# Fitting a minibinder to the strands of a CheW-like domain

A site built largely from β-strands poses a mixed chemical problem: backbone groups need hydrogen-bond partners, while greasy and charged side chains sit close together. This one, on a CheW-like domain-containing protein from the PVC group of bacteria, combined phenylalanine and methionines with arginines and glutamates.

Target sequence: MAAAEPYILFELAGTAYAVPSAAVERMEMVEHVTPVPNAPGYVDGVVFSRGRVVPAVSLRRRFGFAPTEYGPQTRLIVVSQGDRLVGLIVDSARSFVTIAAGAVQPPPEGLATSGNYLAGVATVADRVVLILDVAEVLKGDGGAAAPEPQRA

Starting binder, 94 residues: MSSKRKYIELKLKDKGEVTVLKINQEEDDDIYNVNIQIKDDDLLFATFVEIDKKLELLDSDDDEIAEEVIEILEEFPEDFLEDFSDNEVIIIEN

This is the structural model for those sequences.
Amino acid sequence: MAAAEPYILFELAGTAYAVPSAAVERMEMVEHVTPVPNAPGYVDGVVFSRGRVVPAVSLRRRFGFAPTEYGPQTRLIVVSQGDRLVGLIVDSARSFVTIAAGAVQPPPEGLATSGNYLAGVATVADRVVLILDVAEVLKGDGGAAAPEPQRA
Amino acid sequence: MSSKRKYIELKLKDKGEVTVLKINQEEDDDIYNVNIQIKDDDLLFATFVEIDKKLELLDSDDDEIAEEVIEILEEFPEDFLEDFSDNEVIIIEN
Repeated sequence: MAAAEPYILFELAGTAYAVPSAAVERMEMVEHVTPVPNAPGYVDGVVFSRGRVVPAVSLRRRFGFAPTEYGPQTRLIVVSQGDRLVGLIVDSARSFVTIAAGAVQPPPEGLATSGNYLAGVATVADRVVLILDVAEVLKGDGGAAAPEPQRA
Repeated sequence: MSSKRKYIELKLKDKGEVTVLKINQEEDDDIYNVNIQIKDDDLLFATFVEIDKKLELLDSDDDEIAEEVIEILEEFPEDFLEDFSDNEVIIIEN
């Protein structure tokens, strides 16, 4: 029997998503994002957070939603994978909930055009929640935040 | 299995019941990143630092709420820091 784990629920364009809290370092307001030349279109730039430069990935753009201006409810969810920190920009952070591992179903394979980012699907209080695979979100083009070291 | 994370339920004077989830401790182990869920879908963040066994607020969505949480946590200092340093156990109050 698998233990239940806490997830941070957030929204993008009215749809509920979640990440395991174990992948999250912290949450911050989105204050100032510095654009980076030649970054992929889904990277809004970088933020300075706790003495570090952290790439700011727009999940709206990553998922193909229309971009919006940052508002008072916009949040930066700083996630880690190995020794990398990446900030995920989301429309709002809603709550945290505990989801049993047995309640997580695999994403539908036939509909996985952008589903590489999904670890699963769950129903929470009669609402469908799309659970992110943080490793996949950061893999591949996730290195766009800092793919090149400084040259001379 | 992933470690279980538990939360602490507190009662604030004006906001009523809130739930505090420790997300992690940062580089120094004295810095705690938390989320505070107020009933009806308000999820706040806060960052606390422990200095000389007292909690200080570094950053938050709402300083008044975060400082009240600190005050309550400091009323029960026994084991609350162990709960925040242990990903599997948080004392549920009330």

The binder initially met the target mainly through three strands and nearby loops, reaching from the target's Pro6 and Phe96 across Glu25 to Met29 and on to Arg50 and Arg75. All structures and binding effects here were computed, and none was tested experimentally. Each mutant was built on and compared with the baseline, the best design up to that point. Substitutions always refer to the binder.

## Asn35Val

Asn35, in the second strand, only grazed the target's Ile8, Met27 and Phe96. Valine there ranked better and became the baseline. It packed against Phe96, probably because a nonpolar, strand-favoring side chain suited this greasy patch better than an amide, which is costly to strip of water.

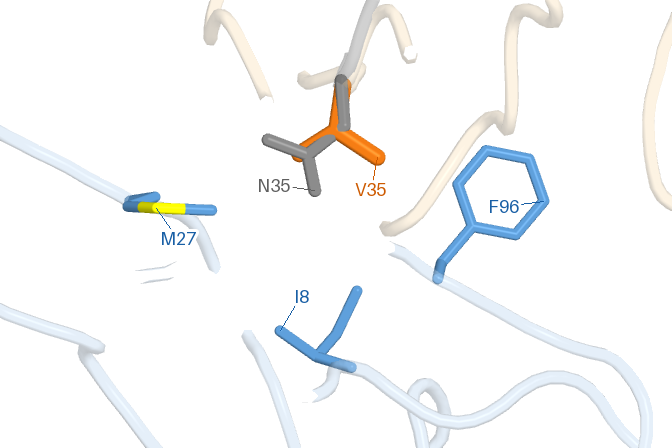
Asn35Val beside target Ile8, Met27 and Phe96, with the old side chain gray, the new one orange and target residues blue. Dashes in these pictures mark polar contacts in a single prediction; the description keeps to bonds found in a majority of the models.

## Phe45Leu

Phe45, in the third strand, lay against the target's Met27, Glu28 and Met29. Leucine was predicted to impair binding severely and was dropped. The mutant had no reliable docked arrangement to inspect, but a smaller, branched side chain plausibly could not cover that stretch as the flat ring had.

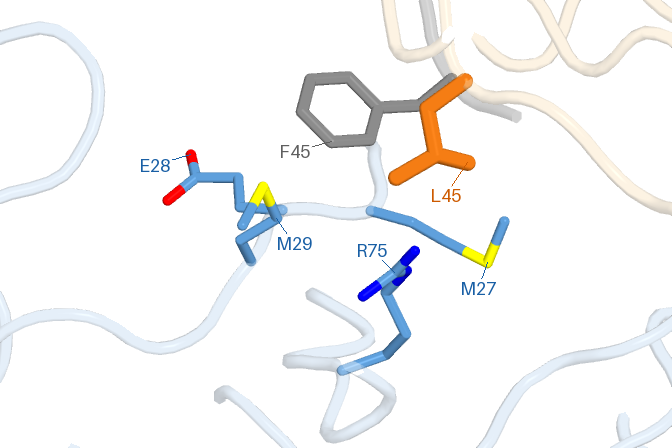
Phe45Leu with target Met27, Glu28, Met29 and Arg75.

## Val20Gly and Glu27Lys

Neither first-strand Val20 nor loop residue Glu27 touched the target consistently. Together the substitutions were expected to help, and both were kept. Gly20 brushed the target's Phe96, and Lys27 stayed clear. The binder's Lys22 now packed against Ser21 and Phe96 and hydrogen-bonded to the Val24 backbone, while its Lys6 and Tyr7 lost contacts. The first strand may have resettled, though neither substitution could be credited alone.

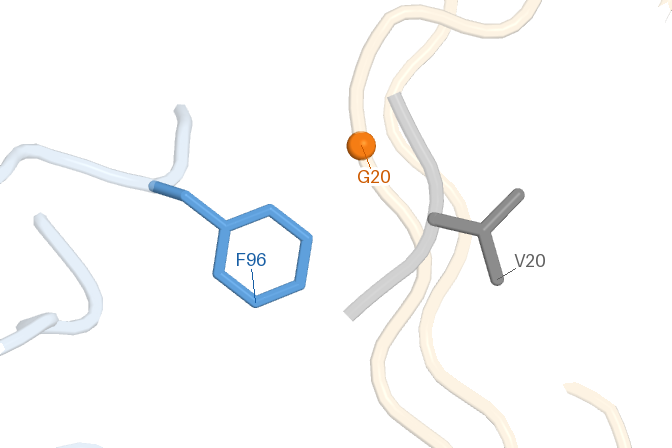
Val20Gly next to target Phe96.

## Val89Arg

Val89, in the fifth strand, rested on the target's Pro6 and Phe96. With arginine the ranking hardly moved, so valine stayed. Arg89 only skimmed Pro6, suggesting that the original packing here was dispensable.

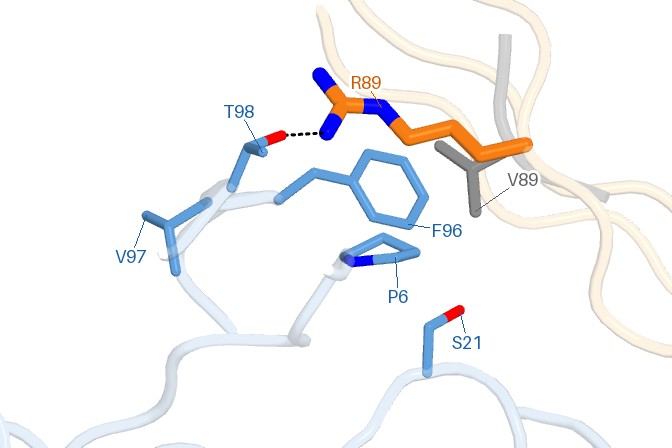
Val89Arg with target Pro6, Ser21, Phe96, Val97 and Thr98.

## Lys22Asn

First-strand Lys22 touched the target's Ser21, Val24 and Phe96 and hydrogen-bonded to the Val24 backbone. The asparagine mutant ranked far worse and was discarded. Asn22 bonded to Ser21 and still met Phe96 but lost Val24, and the binder's Asn24 and Gln37 also lost hydrogen bonds to the target backbone. Asparagine probably lacked the reach to replace lysine's amine.

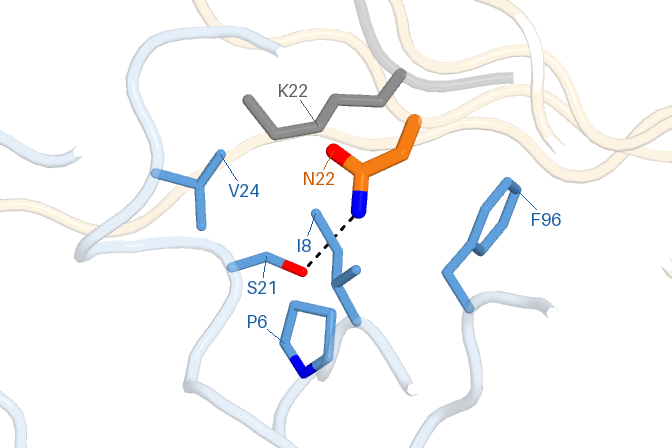
Lys22Asn among target Pro6, Ile8, Ser21, Val24 and Phe96.

## Gln37Leu

Gln37, in the second strand, packed against the target's Ser95 and Phe96 and hydrogen-bonded to the Phe96 backbone. Leucine was expected to hurt badly, so glutamine remained. No trustworthy complex emerged. Leucine's side chain cannot hydrogen-bond, so it may have left that backbone without a partner.

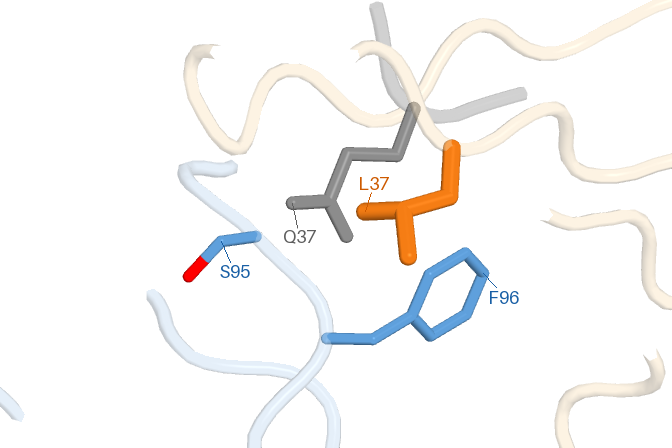
Gln37Leu, overlaid on the earlier design's pose, with target Ser95 and Phe96.

## Asn24Gln

Asn24, in the first strand, hydrogen-bonded to the target's Glu25 backbone. Lengthening it to glutamine left predicted binding about the same, and the substitution was not kept. Gln24 barely reached Val24 and Glu25, but the binder's Lys22 gained hydrogen bonds to Ser21, which perhaps compensated.

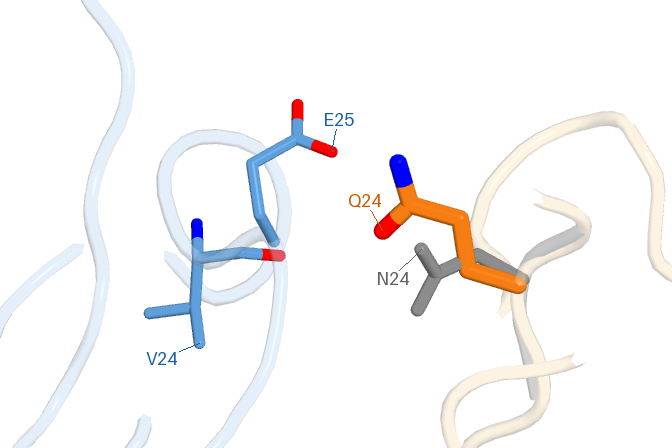
Asn24Gln near target Val24 and Glu25.

## Leu44Lys

Third-strand Leu44 had no consistent contact with the target. Lysine was predicted to improve binding and joined the baseline. It scarcely touched the target's Met27, but the binder's Phe45 and Asp61 now packed against Arg75, and Lys22 bonded to the Ser21 backbone. Gln37 and Asp42 each lost some packing. Any benefit seemed indirect, and the contacts did not establish its cause.

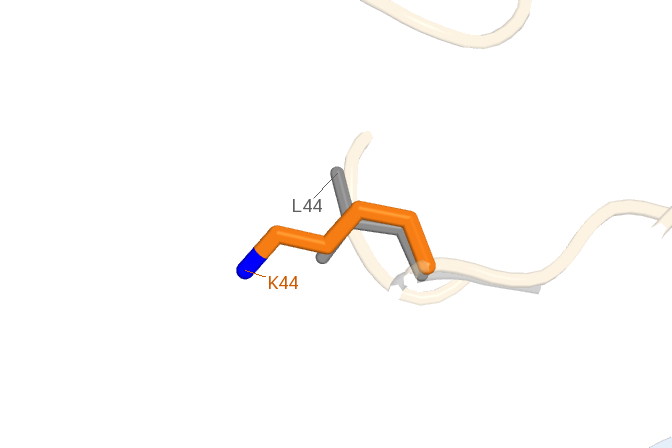
Leu44Lys, with no target residue close enough to draw.

## Gly20Asn, Asn33Ser and Thr47Ile

Gly20 lightly touched the target's Phe96. Second-strand Asn33 packed against Arg26 and hydrogen-bonded to Arg50, while third-strand Thr47 both packed against and hydrogen-bonded to Arg50. The triple mutant ranked worse and was set aside. Asn20 gained packing on Phe96, and Ser33 and Ile47 still touched their arginines, but neither hydrogen-bonded to Arg50. Losing those polar partners was a likely cost, although this mutant could not apportion it.

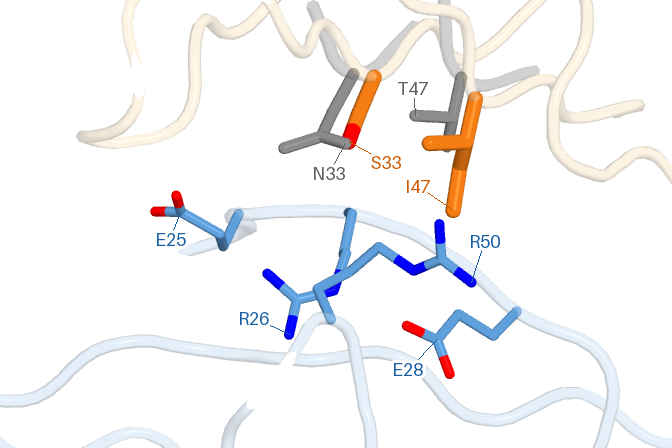
Asn33Ser and Thr47Ile with target Glu25, Arg26, Glu28 and Arg50.

## Asp41Glu

Loop residue Asp41 made only glancing contact with the target's Arg94. Glutamate was expected neither to help nor to hurt, and the baseline stood. Glu41 remained just as peripheral, with the same charge and no new salt bridge.

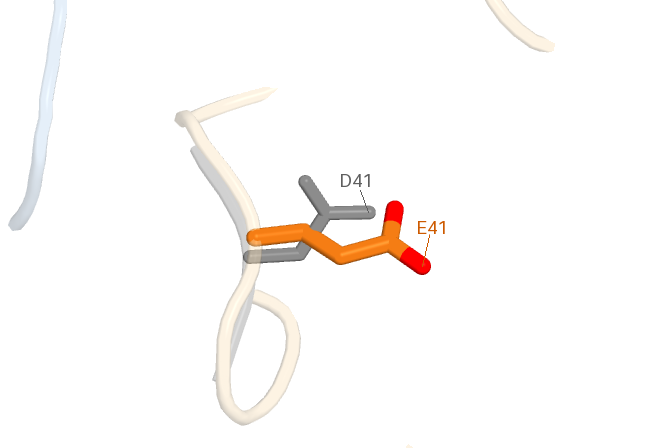
Asp41Glu, with no target residue within drawing range.

## Lys22Tyr

Lys22 by now hydrogen-bonded to the backbones of the target's Ser21 and Val24, packing against both and against Phe96. Tyrosine was predicted to impair binding and was rejected. It kept the Ser21 and Phe96 contacts but, like asparagine, lost Val24. The binder's Lys44 also came close to the like-charged Arg75. Both replacements pointed to the value of a long, flexible donor able to reach Val24.

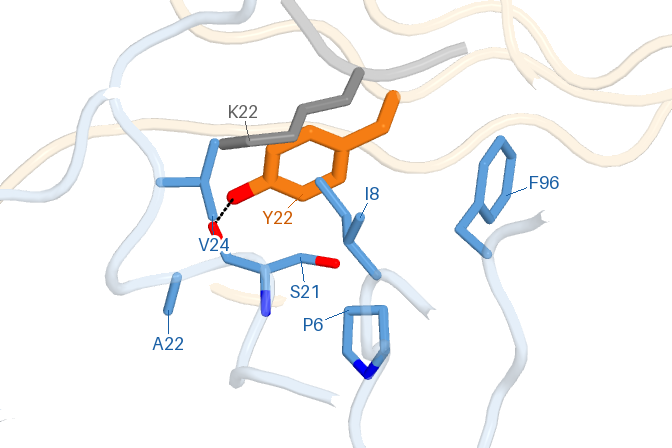
Lys22Tyr among target Pro6, Ile8, Ser21, Ala22, Val24 and Phe96.

## Leu21Val

In this baseline, first-strand Leu21 only brushed the target's Phe96. Valine ranked about level and was not adopted. Its contact was equally faint, so leucine's extra bulk apparently contributed little.

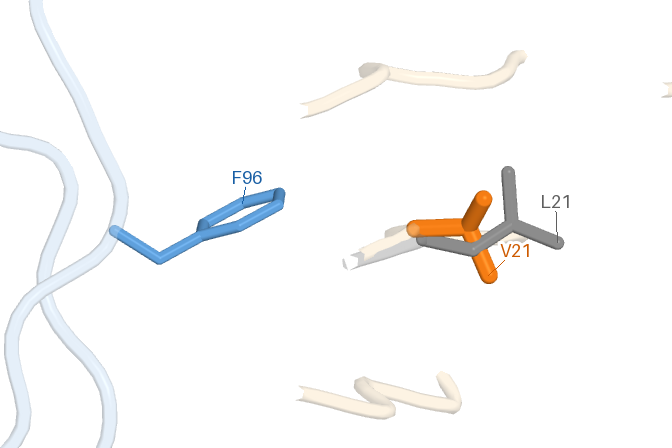
Leu21Val beside target Phe96.

## Asp42Glu and Thr47Ala

Loop residue Asp42 formed a salt bridge with the target's Arg94, and Thr47 held its hydrogen bond and packing with Arg50. Changing both was expected to hurt greatly, and neither was retained. The mutant could not be placed confidently on the target. Alanine removed a hydroxyl and glutamate may have mispositioned the charge, but their effects could not be separated.

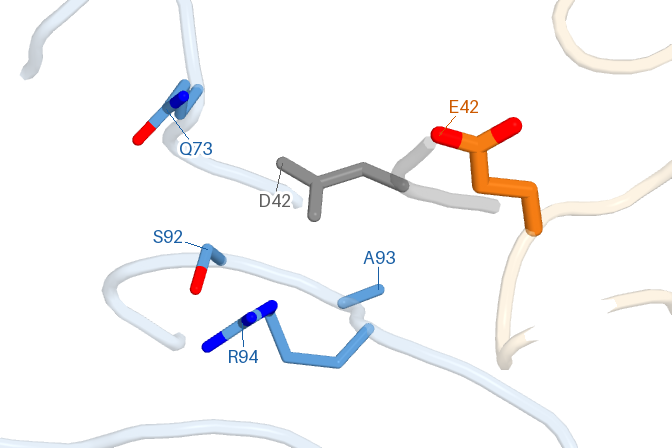
Asp42Glu, superimposed on the earlier design's pose, with target Gln73, Ser92, Ala93 and Arg94.

## Thr47Ile

Here Thr47, the hydrogen-bond partner of the target's Arg50, was replaced alone. Isoleucine ranked worse, so threonine stayed. Ile47 packed against Arg50 without bonding to it, and the binder's Phe45 lost touch with Arg75. Since both side chains are β-branched, the missing hydroxyl was the likeliest cause, consistent with the earlier mutants carrying isoleucine or alanine here.

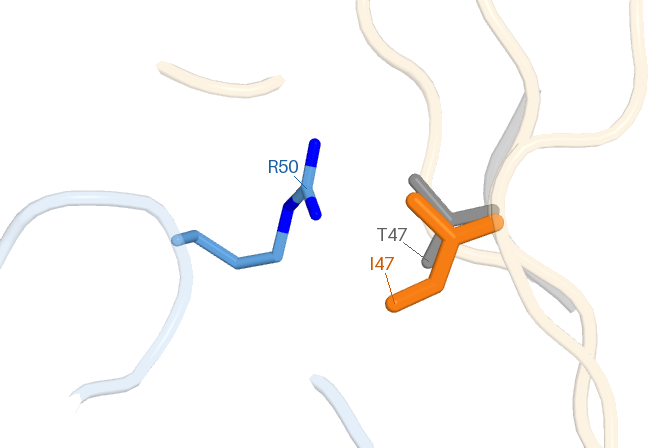
Thr47Ile against target Arg50.

## Leu21Gly, Asp41Glu and Ser85Asp

Leu21 and Asp41 only grazed the target's Phe96 and Arg94, respectively, and loop residue Ser85 had no lasting contact. The combination was predicted to improve binding, and all three were carried forward.

The new residues were no more engaged than the old. Elsewhere, the binder's Arg5 gained a salt bridge to Glu5 and packing on Pro6. Against that, its Glu26 approached the like-charged Glu25, and Lys22 and Val35 lost some packing. A small repositioning may have paid off overall. Asp41Glu had been neutral alone, but no single substitution could be credited.

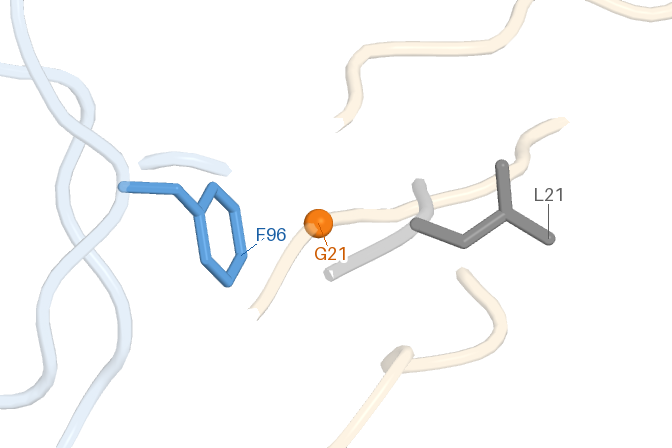
Leu21Gly near target Phe96.

## Gln25Lys and Leu43Gln

First-strand Gln25 had no steady partner on the target. Leu43, in a loop, packed along the target's Ala93 through Phe96 and made backbone-to-backbone hydrogen bonds with Ala93 and Arg94. This pair ranked far worse and was abandoned. Lys25 still made no steady contact. Gln43 bonded to the Ser95 backbone but lost Phe96 and the backbone pairing. A polar group in that nonpolar seat was the more plausible culprit, though it was never tried alone.

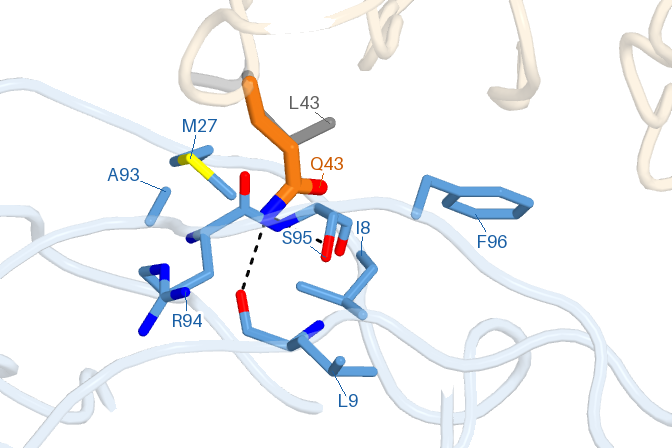
Leu43Gln with target Ile8, Leu9, Met27 and Ala93 through Phe96.

## The resulting design

The best design carried Val20Gly, Leu21Gly, Glu27Lys, Asn35Val, Asp41Glu, Leu44Lys and Ser85Asp. It ranked far better than the start, with a confidently modeled interface.

Final sequence: MSSKRKYIELKLKDKGEVTGGKINQEKDDDIYNVVIQIKDEDLKFATFVEIDKKLELLDSDDDEIAEEVIEILEEFPEDFLEDFDDNEVIIIEN

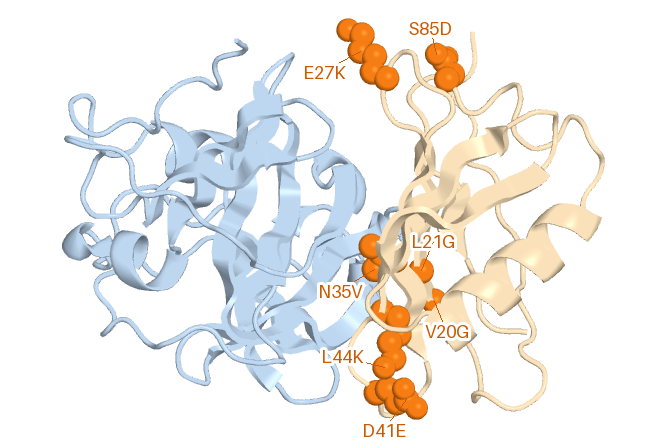
The final complex, with the target pale blue, the binder pale orange and side chains that differ from the start as orange spheres.

## What this target wants from a binder

The predictions favored nonpolar cover for the target's greasy surfaces: an aromatic ring at binder position 45 over Met27 to Met29, valine at 35 by Ile8 and Met27, and probably leucine at 43 along Ala93 to Phe96.

They also favored well-placed polar groups: the binder's Lys22 for the Ser21 and Val24 backbones, Gln37 for the Phe96 backbone, and Thr47's hydroxyl for Arg50. Salt bridges from the binder's Glu26 to Arg26 and Arg50, Asp42 to Arg94, Asp61 to Arg75 and Arg5 to Glu5 completed the modeled interface, though none was probed alone.

The substitutions to avoid, by these predictions, were those that shrank the ring at 45, replaced the lysine at 22, or traded hydrogen bonding at 37 or 47 for grease. A polar residue at 43 was also suspect. Positions 21, 24, 41 and 89 tolerated the replacements tried, and several predicted gains came from substitutions at the margins, where direct contacts explained little.